A nanobody against an ABM domain-containing protein

Our target was an ABM domain-containing protein from Myxococcota, possibly a single domain of it, with this sequence: MANMVIAVYRPREGHEARLLEVVREHVPALRRLGLATARPPVVLRAKDGSLLEIFEWVSAEAVEKAHHHPEVQKLWARFEEVCEWTPLGALEEAKVPFSHFDLVEF

The binder was a nanobody of 126 residues, and it started as: QVQLVESGGGLVQAGGSLRLSCAASGRISSTELMGWFRQAQGKEREFVATITSSGGSTYYTNSVKGRFTISRDDATNTVYLQMNSLKPEDTAIYYCAAFEYGGPLSAWKAEFVLYWGQGTQVTVSS

Folding the sequences together gives this model.
């Protein structure tokens, strides 16, 4: 069963542009590997500069396969260089019912 | 709401073995993992091991590979951690946890855990 996720990336200081490049490549790479569905991701920017990526895995098994896939591991290593994963609830936007974000287009 | 209850901790000599159990009440979704974190005194909670809801895949932090085995009993919704060849460095409070699938192992930080158990002390004497 397909499932939607929200990933939150807090850029390391000075790495905002590099983070955008990694995010731009992320879902397309997962899609080529058959791990993400054809549903386009939505990428948002929070007030603190964090990026949110909303995308769809094809299944729970696809997430499991990603952990063992060498191309995915290389991609995730690039994320680790430029950002930290943070909880959605750490965002100020998570405190209000009508949160506003900037849309990020590629 | 999921509740996690651990058991099986204790005092053991180096080289010995212990088996931890974690019973989950309530539904664990197909996108959630059950697993174990541990916290040594003065340190942050660190990931130890996890198993998929299907029981098909397991993941271990490097320091426990080959010594610890995680397993699952689907009928009782219980996860086990068999700890062999214990070392003093394994001394910690061990926490059962439920957390989401996600990115690399480093993204399985304690702050991302959805549900914690109460913790069980494991003490390995030299």
């Amino acid at each position: 069963m397909a499932n939607m996720v929200i990933a939150v990336y807090r850029p390391r200081e000075g790495h905002e542009a590099r983070l955008l490049e990694v995010v731009r490549e992320h879902v397309p790479a997962l899609r080529r590997l058959g791990l993400a569905t054809a549903r386009p991701p939505v990428v948002l920017r929070a007030k603190d500069g964090s990026l949110l990526e909303i995308f769809e895995w094809v299944s729970a098994e696809a997430v499991e396969k990603a952990h063992h896939h060498p191309e995915v591991q290389k991609l995730w290593a690039r994320f680790e260089e430029v950002c930290e994963w943070t909880p959605l609830g750490a965002l100020e936007e998570a405190k209000v019912p009508f949160s506003h974000f900037d849309l990020v287009e590629f | 709401q999921v509740q996690l209850v651990e058991s099986g901790g204790g005092l053991v000599q180096a080289g010995g073995s212990l088996r931890l159990s974690c019973a989950a009440s309530g539904r664990i979704s197909s996108t959630e993992l059950m697993g174990w974190f541990r916290q040594a005194q003065g340190k942050e909670r660190e990931f130890v091991a996890t198993i998929t809801s299907s029981g098909g895949s397991t993941y271990y932090t490097n320091s426990v590979k080959g010594r610890f085995t995680i397993s699952r009993d689907d009928a009782t919704n219980t996860v086990y951690l068999q700890m062999n060849s214990l070392k003093p460095e394994d001394t910690a409070i061990y926490y059962c946890a439920a957390f989401e699938y996600g990115g690399p192992l480093s993204a399985w930080k304690a702050e991302f855990v959805l549900y914690w158990g109460q913790g069980t002390q494991v003490t390995v004497s030299s």

The site on the target spanned helical residues, including Glu64, His67, Trp76 and Glu80, a strand carrying Trp85, and a loop carrying Thr86 and Pro87. The nanobody met it through its CDR2 and CDR3 loops. Numbering runs sequentially along each chain, without an antibody scheme. Every structure and outcome here was predicted by computer, and none was measured in an assay.

The first design made the edit E111Y in CDR3, where the glutamate rested against the target's Pro87. The variant was predicted to perform worse than the starting nanobody. It could not be placed reliably on the target, so we can only suspect that a bulky ring fitted poorly beside that loop.

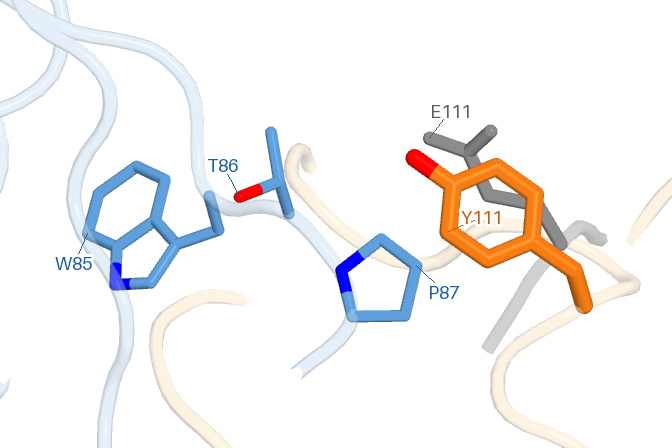
E111Y beside Trp85, Thr86 and Pro87, with the old side chain gray, the new one orange and the target's residues blue. In every panel, a dashed line is a polar contact in that particular model; some don't hold up in repeat predictions, and the text doesn't count them.

Next came S106K, K109N and F112P, all in CDR3. The serine hydrogen-bonded to the target's Glu80, the lysine grazed its Glu84, and the phenylalanine lay against its Thr86 and Pro87. Together the edits produced essentially no net change in predicted binding, and they were dropped. No trustworthy pose emerged, and gains could have hidden losses.

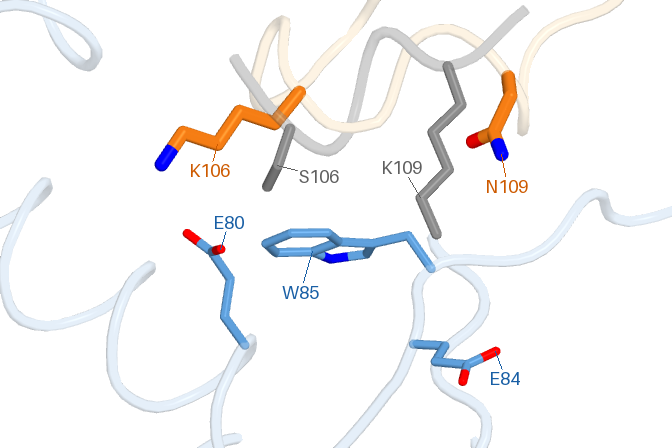
S106K and K109N with target residues Glu80, Glu84 and Trp85.

G102R replaced a CDR3 glycine that only brushed the target's Val63 and His67. Modelled engagement of the target waned. The arginine's placement was uncertain, but its length or its positive charge may have been unwelcome.

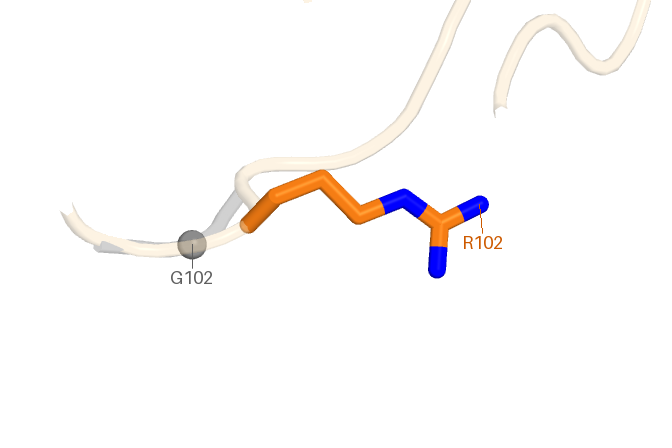
G102R, with no target residue near enough to be drawn.

In CDR2, T52I changed a threonine that leaned on the target's Glu64. With it introduced, the predicted affinity fell. There was no dependable structure to inspect, though trading a hydroxyl for hydrocarbon plausibly made a poorer neighbour for a carboxylate.

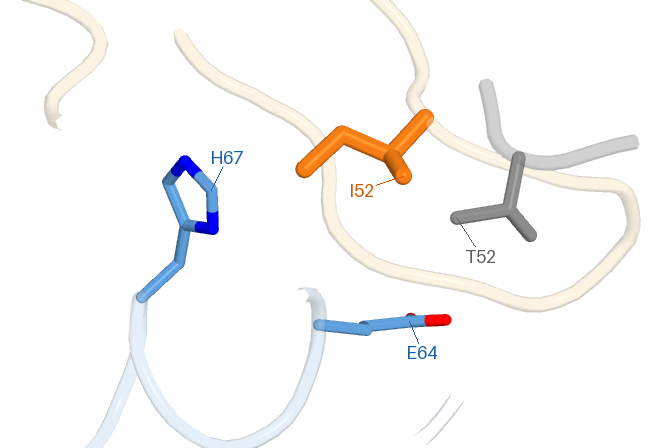
T52I with target residues Glu64 and His67.

Still on the starting nanobody, G102D changed the glycine lying lightly against the target's Val63 and His67. This edit greatly strengthened the predicted association, giving a new best design so far. The aspartate sat against the target's Trp57 and Val63 and hydrogen-bonded to that tryptophan, whose ring NH is a natural partner for a carboxylate. The binder's Thr31, Thr52 and Ser54 also settled against the target's Ala60, His67 and Glu64, respectively, while its Tyr101 left Val63. A short hydrogen-bond acceptor apparently seated the loop as arginine could not.

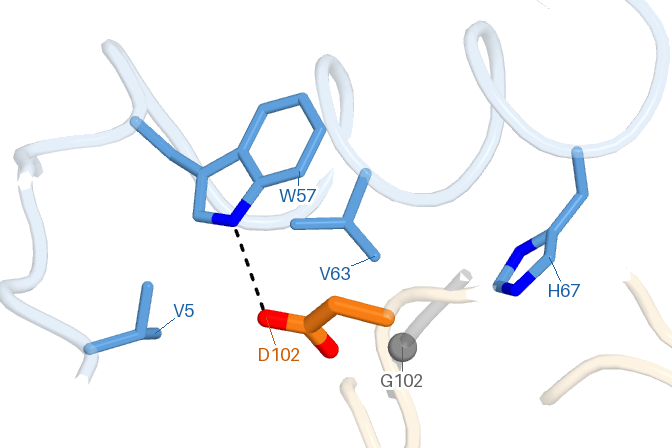
G102D with target residues Val5, Trp57, Val63 and His67.

With G102D carried forward, the next design combined S54Y, G103I and L105P. The CDR2 serine hydrogen-bonded to the target's Glu64. In CDR3, the glycine's backbone bonded to the target's His67, which the leucine also touched. The variant was predicted to perform worse than the best design so far. Both CDR3 positions kept those contacts, but the tyrosine lay on the target's Glu61 instead. Among other shifts, the binder's Lys109 lost a salt bridge to the target's Glu84. These polar losses may have mattered, though no single edit could be blamed.

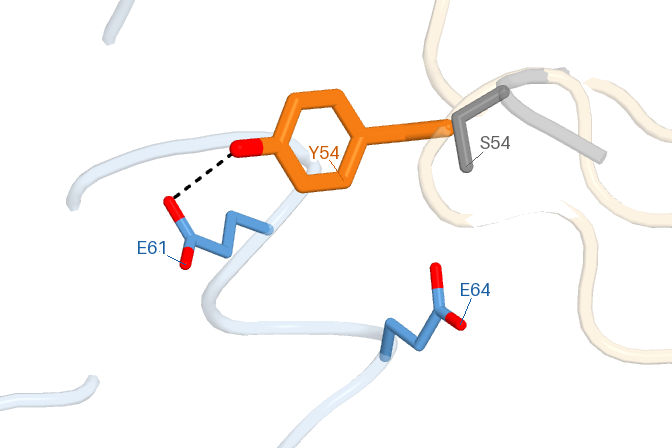
S54Y with target residues Glu61 and Glu64, the old binder overlaid on the new pose.

Y101K, D102L and G103M changed consecutive CDR3 residues. The tyrosine and glycine made backbone hydrogen bonds to the target's His67, and the aspartate bonded to its Trp57. Introduced into the best design so far, the edits produced a large loss in predicted binding. No convincing pose was found. Leucine cannot supply the aspartate's hydrogen bond, a likely cost, but its neighbours could have contributed too.

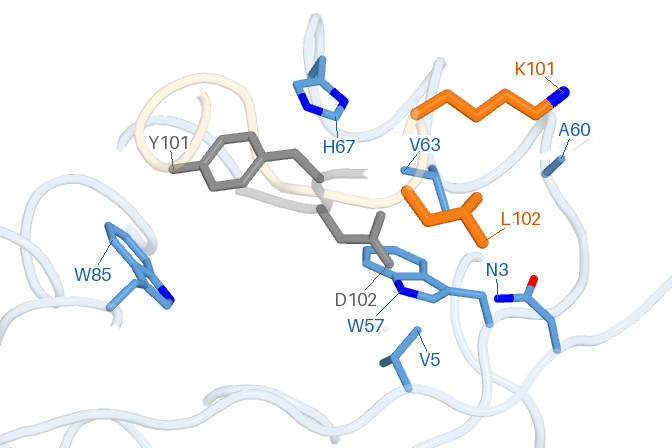
D102L and Y101K with target residues including Trp57, Val63, His67 and Trp85.

Another design joined Y101S, P104H and F112V. The tyrosine's backbone bonded to the target's His67, the proline nestled against its Trp76, Glu80 and Trp85, and the phenylalanine now met its Trp85 and Pro87. Computed engagement waned sharply. The complex could not be modelled with confidence, and lost hydrophobic packing was only a plausible explanation for the group as a whole.

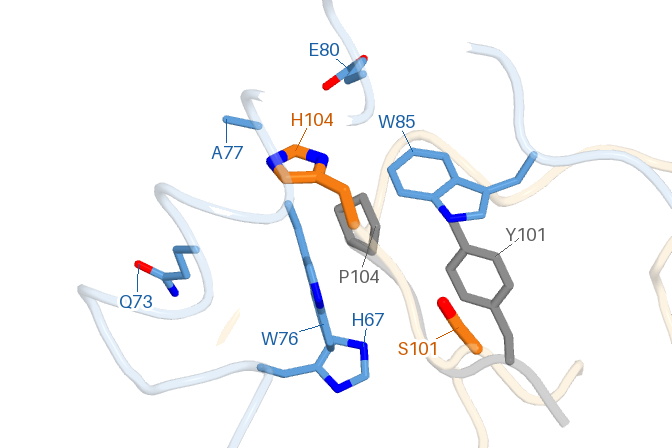
P104H and Y101S with target residues including His67, Trp76, Glu80 and Trp85.

Y101N then changed that tyrosine alone, with its backbone bond to the target's His67. The predicted affinity fell. The backbone bond survived, but in CDR2, Thr52 and Ser54 lost their packing on the target's His67 and Glu64, while the binder's Ser57 met the target's His68. A large ring at position 101 may therefore have helped hold the surrounding interface in place.

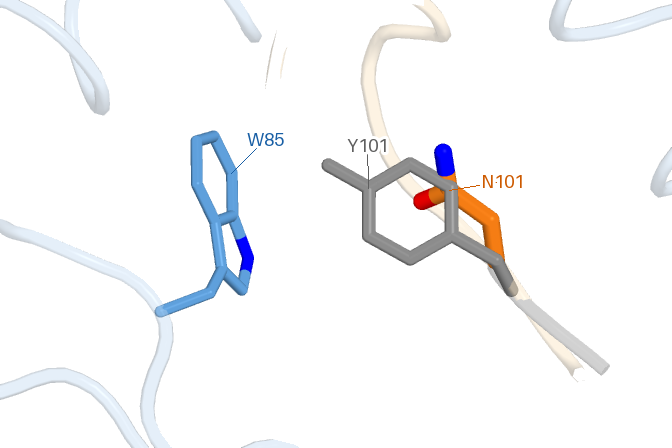
Y101N with the target's Trp85.

Next were Y101W, S106R and W108L. The tyrosine had its backbone bond to the target's His67, the serine by now only skimmed the target's Glu80, and the old tryptophan had no lasting contact. Relative to the best design so far, the edits strengthened the predicted association, and all were carried forward. The binder's Trp101 kept the backbone bond and reached the target's Trp85, and its Arg106 formed a salt bridge with Glu80. Aromatic packing and charge pairing probably outweighed the losses, which included the bond from the binder's Gly103 to His67, but the credit could not be divided among the edits.

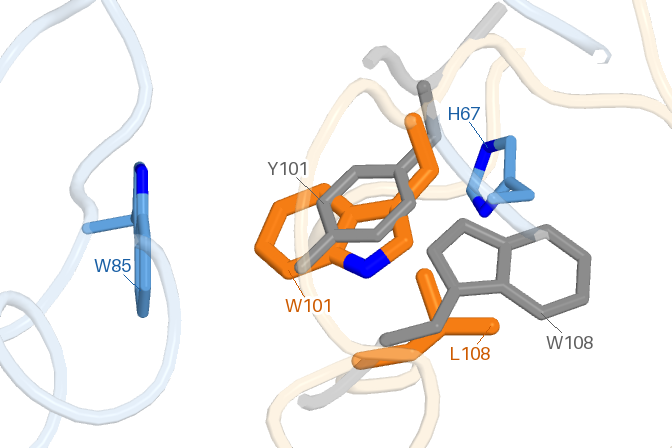
Y101W and W108L with target residues His67 and Trp85.

On that background, F112M replaced a ring covering the target's Trp85, Thr86 and Pro87. The variant was predicted to perform worse than the best design so far. Methionine made only glancing contact with Trp85, suggesting that a flexible chain covered this patch less well than a broad, rigid ring.

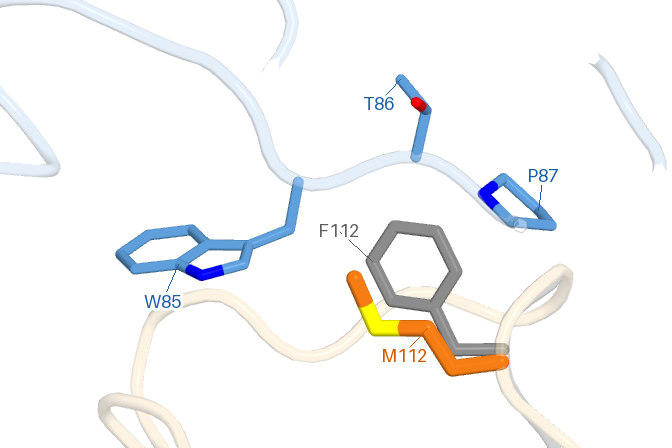
F112M with target residues Trp85, Thr86 and Pro87.

A110P altered a CDR3 alanine with no persistent target contact. It produced no appreciable change in computed binding and was not kept. The proline stayed off the target too, and the loop seemed to tolerate its stiffer backbone.

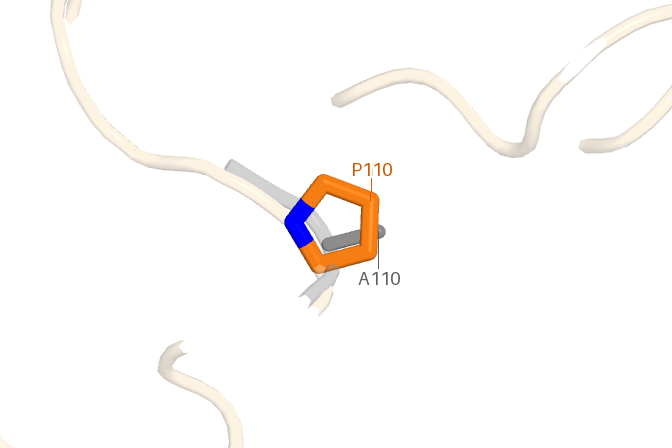
A110P, with no target residue close enough to show.

G103N changed a CDR3 glycine lying just within reach of the target's His67 and Trp76. Predicted engagement waned steeply, and no reliable pose remained. The loop may have needed glycine's small size or backbone freedom, which would also fit the earlier designs carrying isoleucine or methionine here.

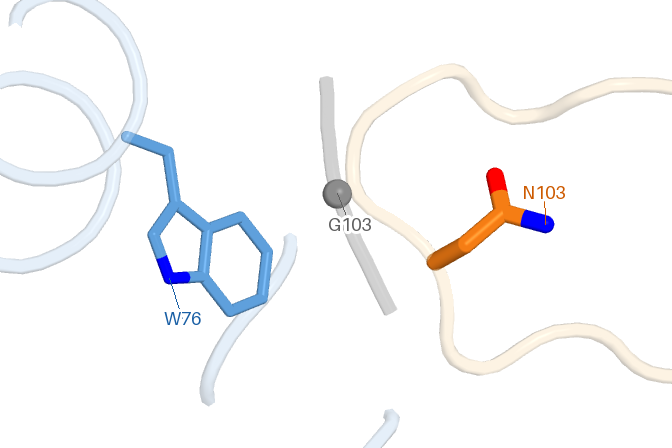
G103N with the target's Trp76.

F99G removed a CDR3 ring that had no regular contact with the target. The predicted affinity held about steady, and the phenylalanine was retained. The glycine made no lasting contact either, and a few CDR2 contacts rearranged without evident benefit.

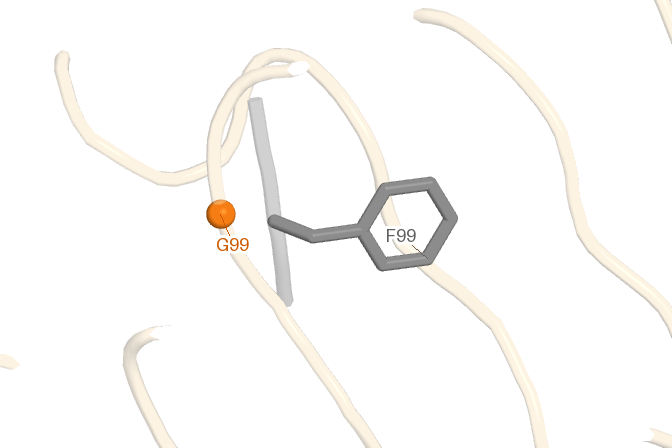
F99G, with no target residue within drawing distance.

P104F replaced the CDR3 proline set against the target's Trp76, Glu80 and Trp85. Relative to the best design so far, it greatly weakened the modelled association. Yet the phenylalanine touched all those residues, plus the target's Gln73 and Ala77, so the contacts alone did not explain the loss. Perhaps proline's compact ring fitted better, or fixed a useful bend in the loop.

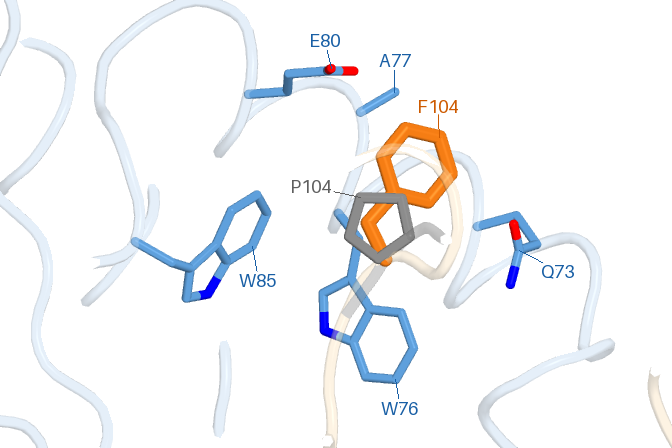
P104F with target residues Gln73, Trp76, Ala77, Glu80 and Trp85.

E32D shortened a CDR1 glutamate that made no stable contact with the target. The variant was predicted to perform better than the best design so far, and it was kept. The aspartate also stayed off the target, but CDR2 shifted. Its Ser54 gained packing and a backbone hydrogen bond with the target's Glu64, its Ser57 lost a bond to that glutamate, and its Thr52 moved its packing to the target's His67. The benefit was presumably indirect, through the arrangement of the loops.

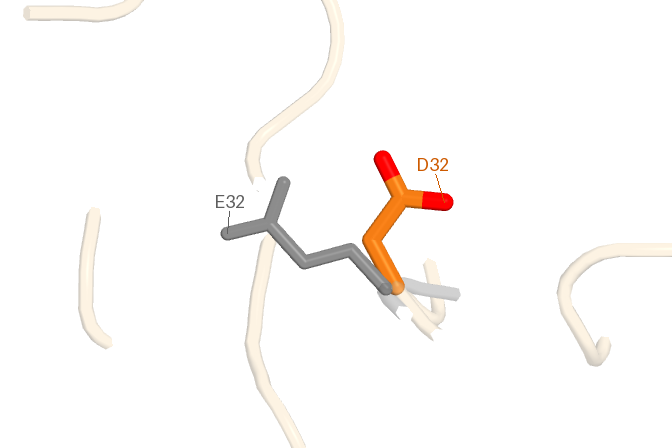
E32D, with no target residue near enough to appear.

That design, carrying E32D, Y101W, G102D, S106R and W108L, was the best overall. Its interface was modelled with confidence, and it was predicted to bind far better than the start. Its sequence was: QVQLVESGGGLVQAGGSLRLSCAASGRISSTDLMGWFRQAQGKEREFVATITSSGGSTYYTNSVKGRFTISRDDATNTVYLQMNSLKPEDTAIYYCAAFEWDGPLRALKAEFVLYWGQGTQVTVSS

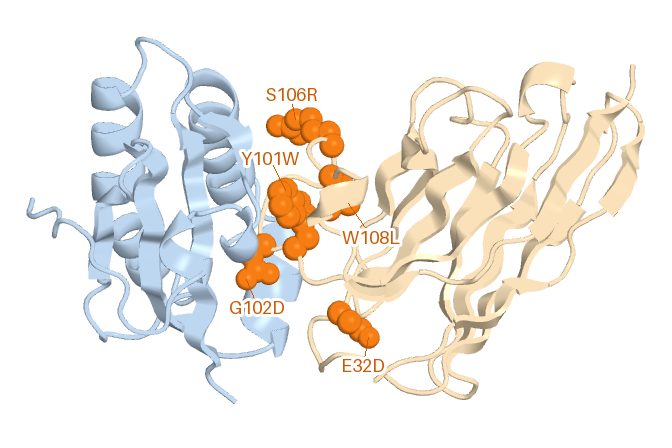
The whole final complex, with the target pale blue, the binder pale orange and the side chains that differ from the start as orange spheres.

So what did this target want from a binder? Most clearly, the predictions favored aspartate at binder position 102, a short hydrogen-bond acceptor facing the target's Trp57. Beside it they favored glycine at 103 and proline at 104, the latter against the target's Trp76 and Trp85. They preferred an aromatic residue at 101, and tryptophan there came out ahead as part of a package with leucine at 108 and arginine at 106, opposite the target's Glu80. In CDR2 they favored small hydroxyl-bearing residues, Thr52 and probably Ser54, around the target's Glu64, with apparent indirect help from Asp32 in CDR1.

Along the target's strand and loop, the favored design paired the binder's Lys109 with Glu84 and laid its Glu111 and Phe112 on Pro87. Phenylalanine beat methionine at 112, although an early combination with proline there broke even. Binder positions 99 and 110 were indifferent to the edits tried. The predictions favored avoiding isoleucine at 52, arginine at 102, tyrosine at 111 and, above all, added bulk at 103 or 104, even when the larger side chain touched more of the target.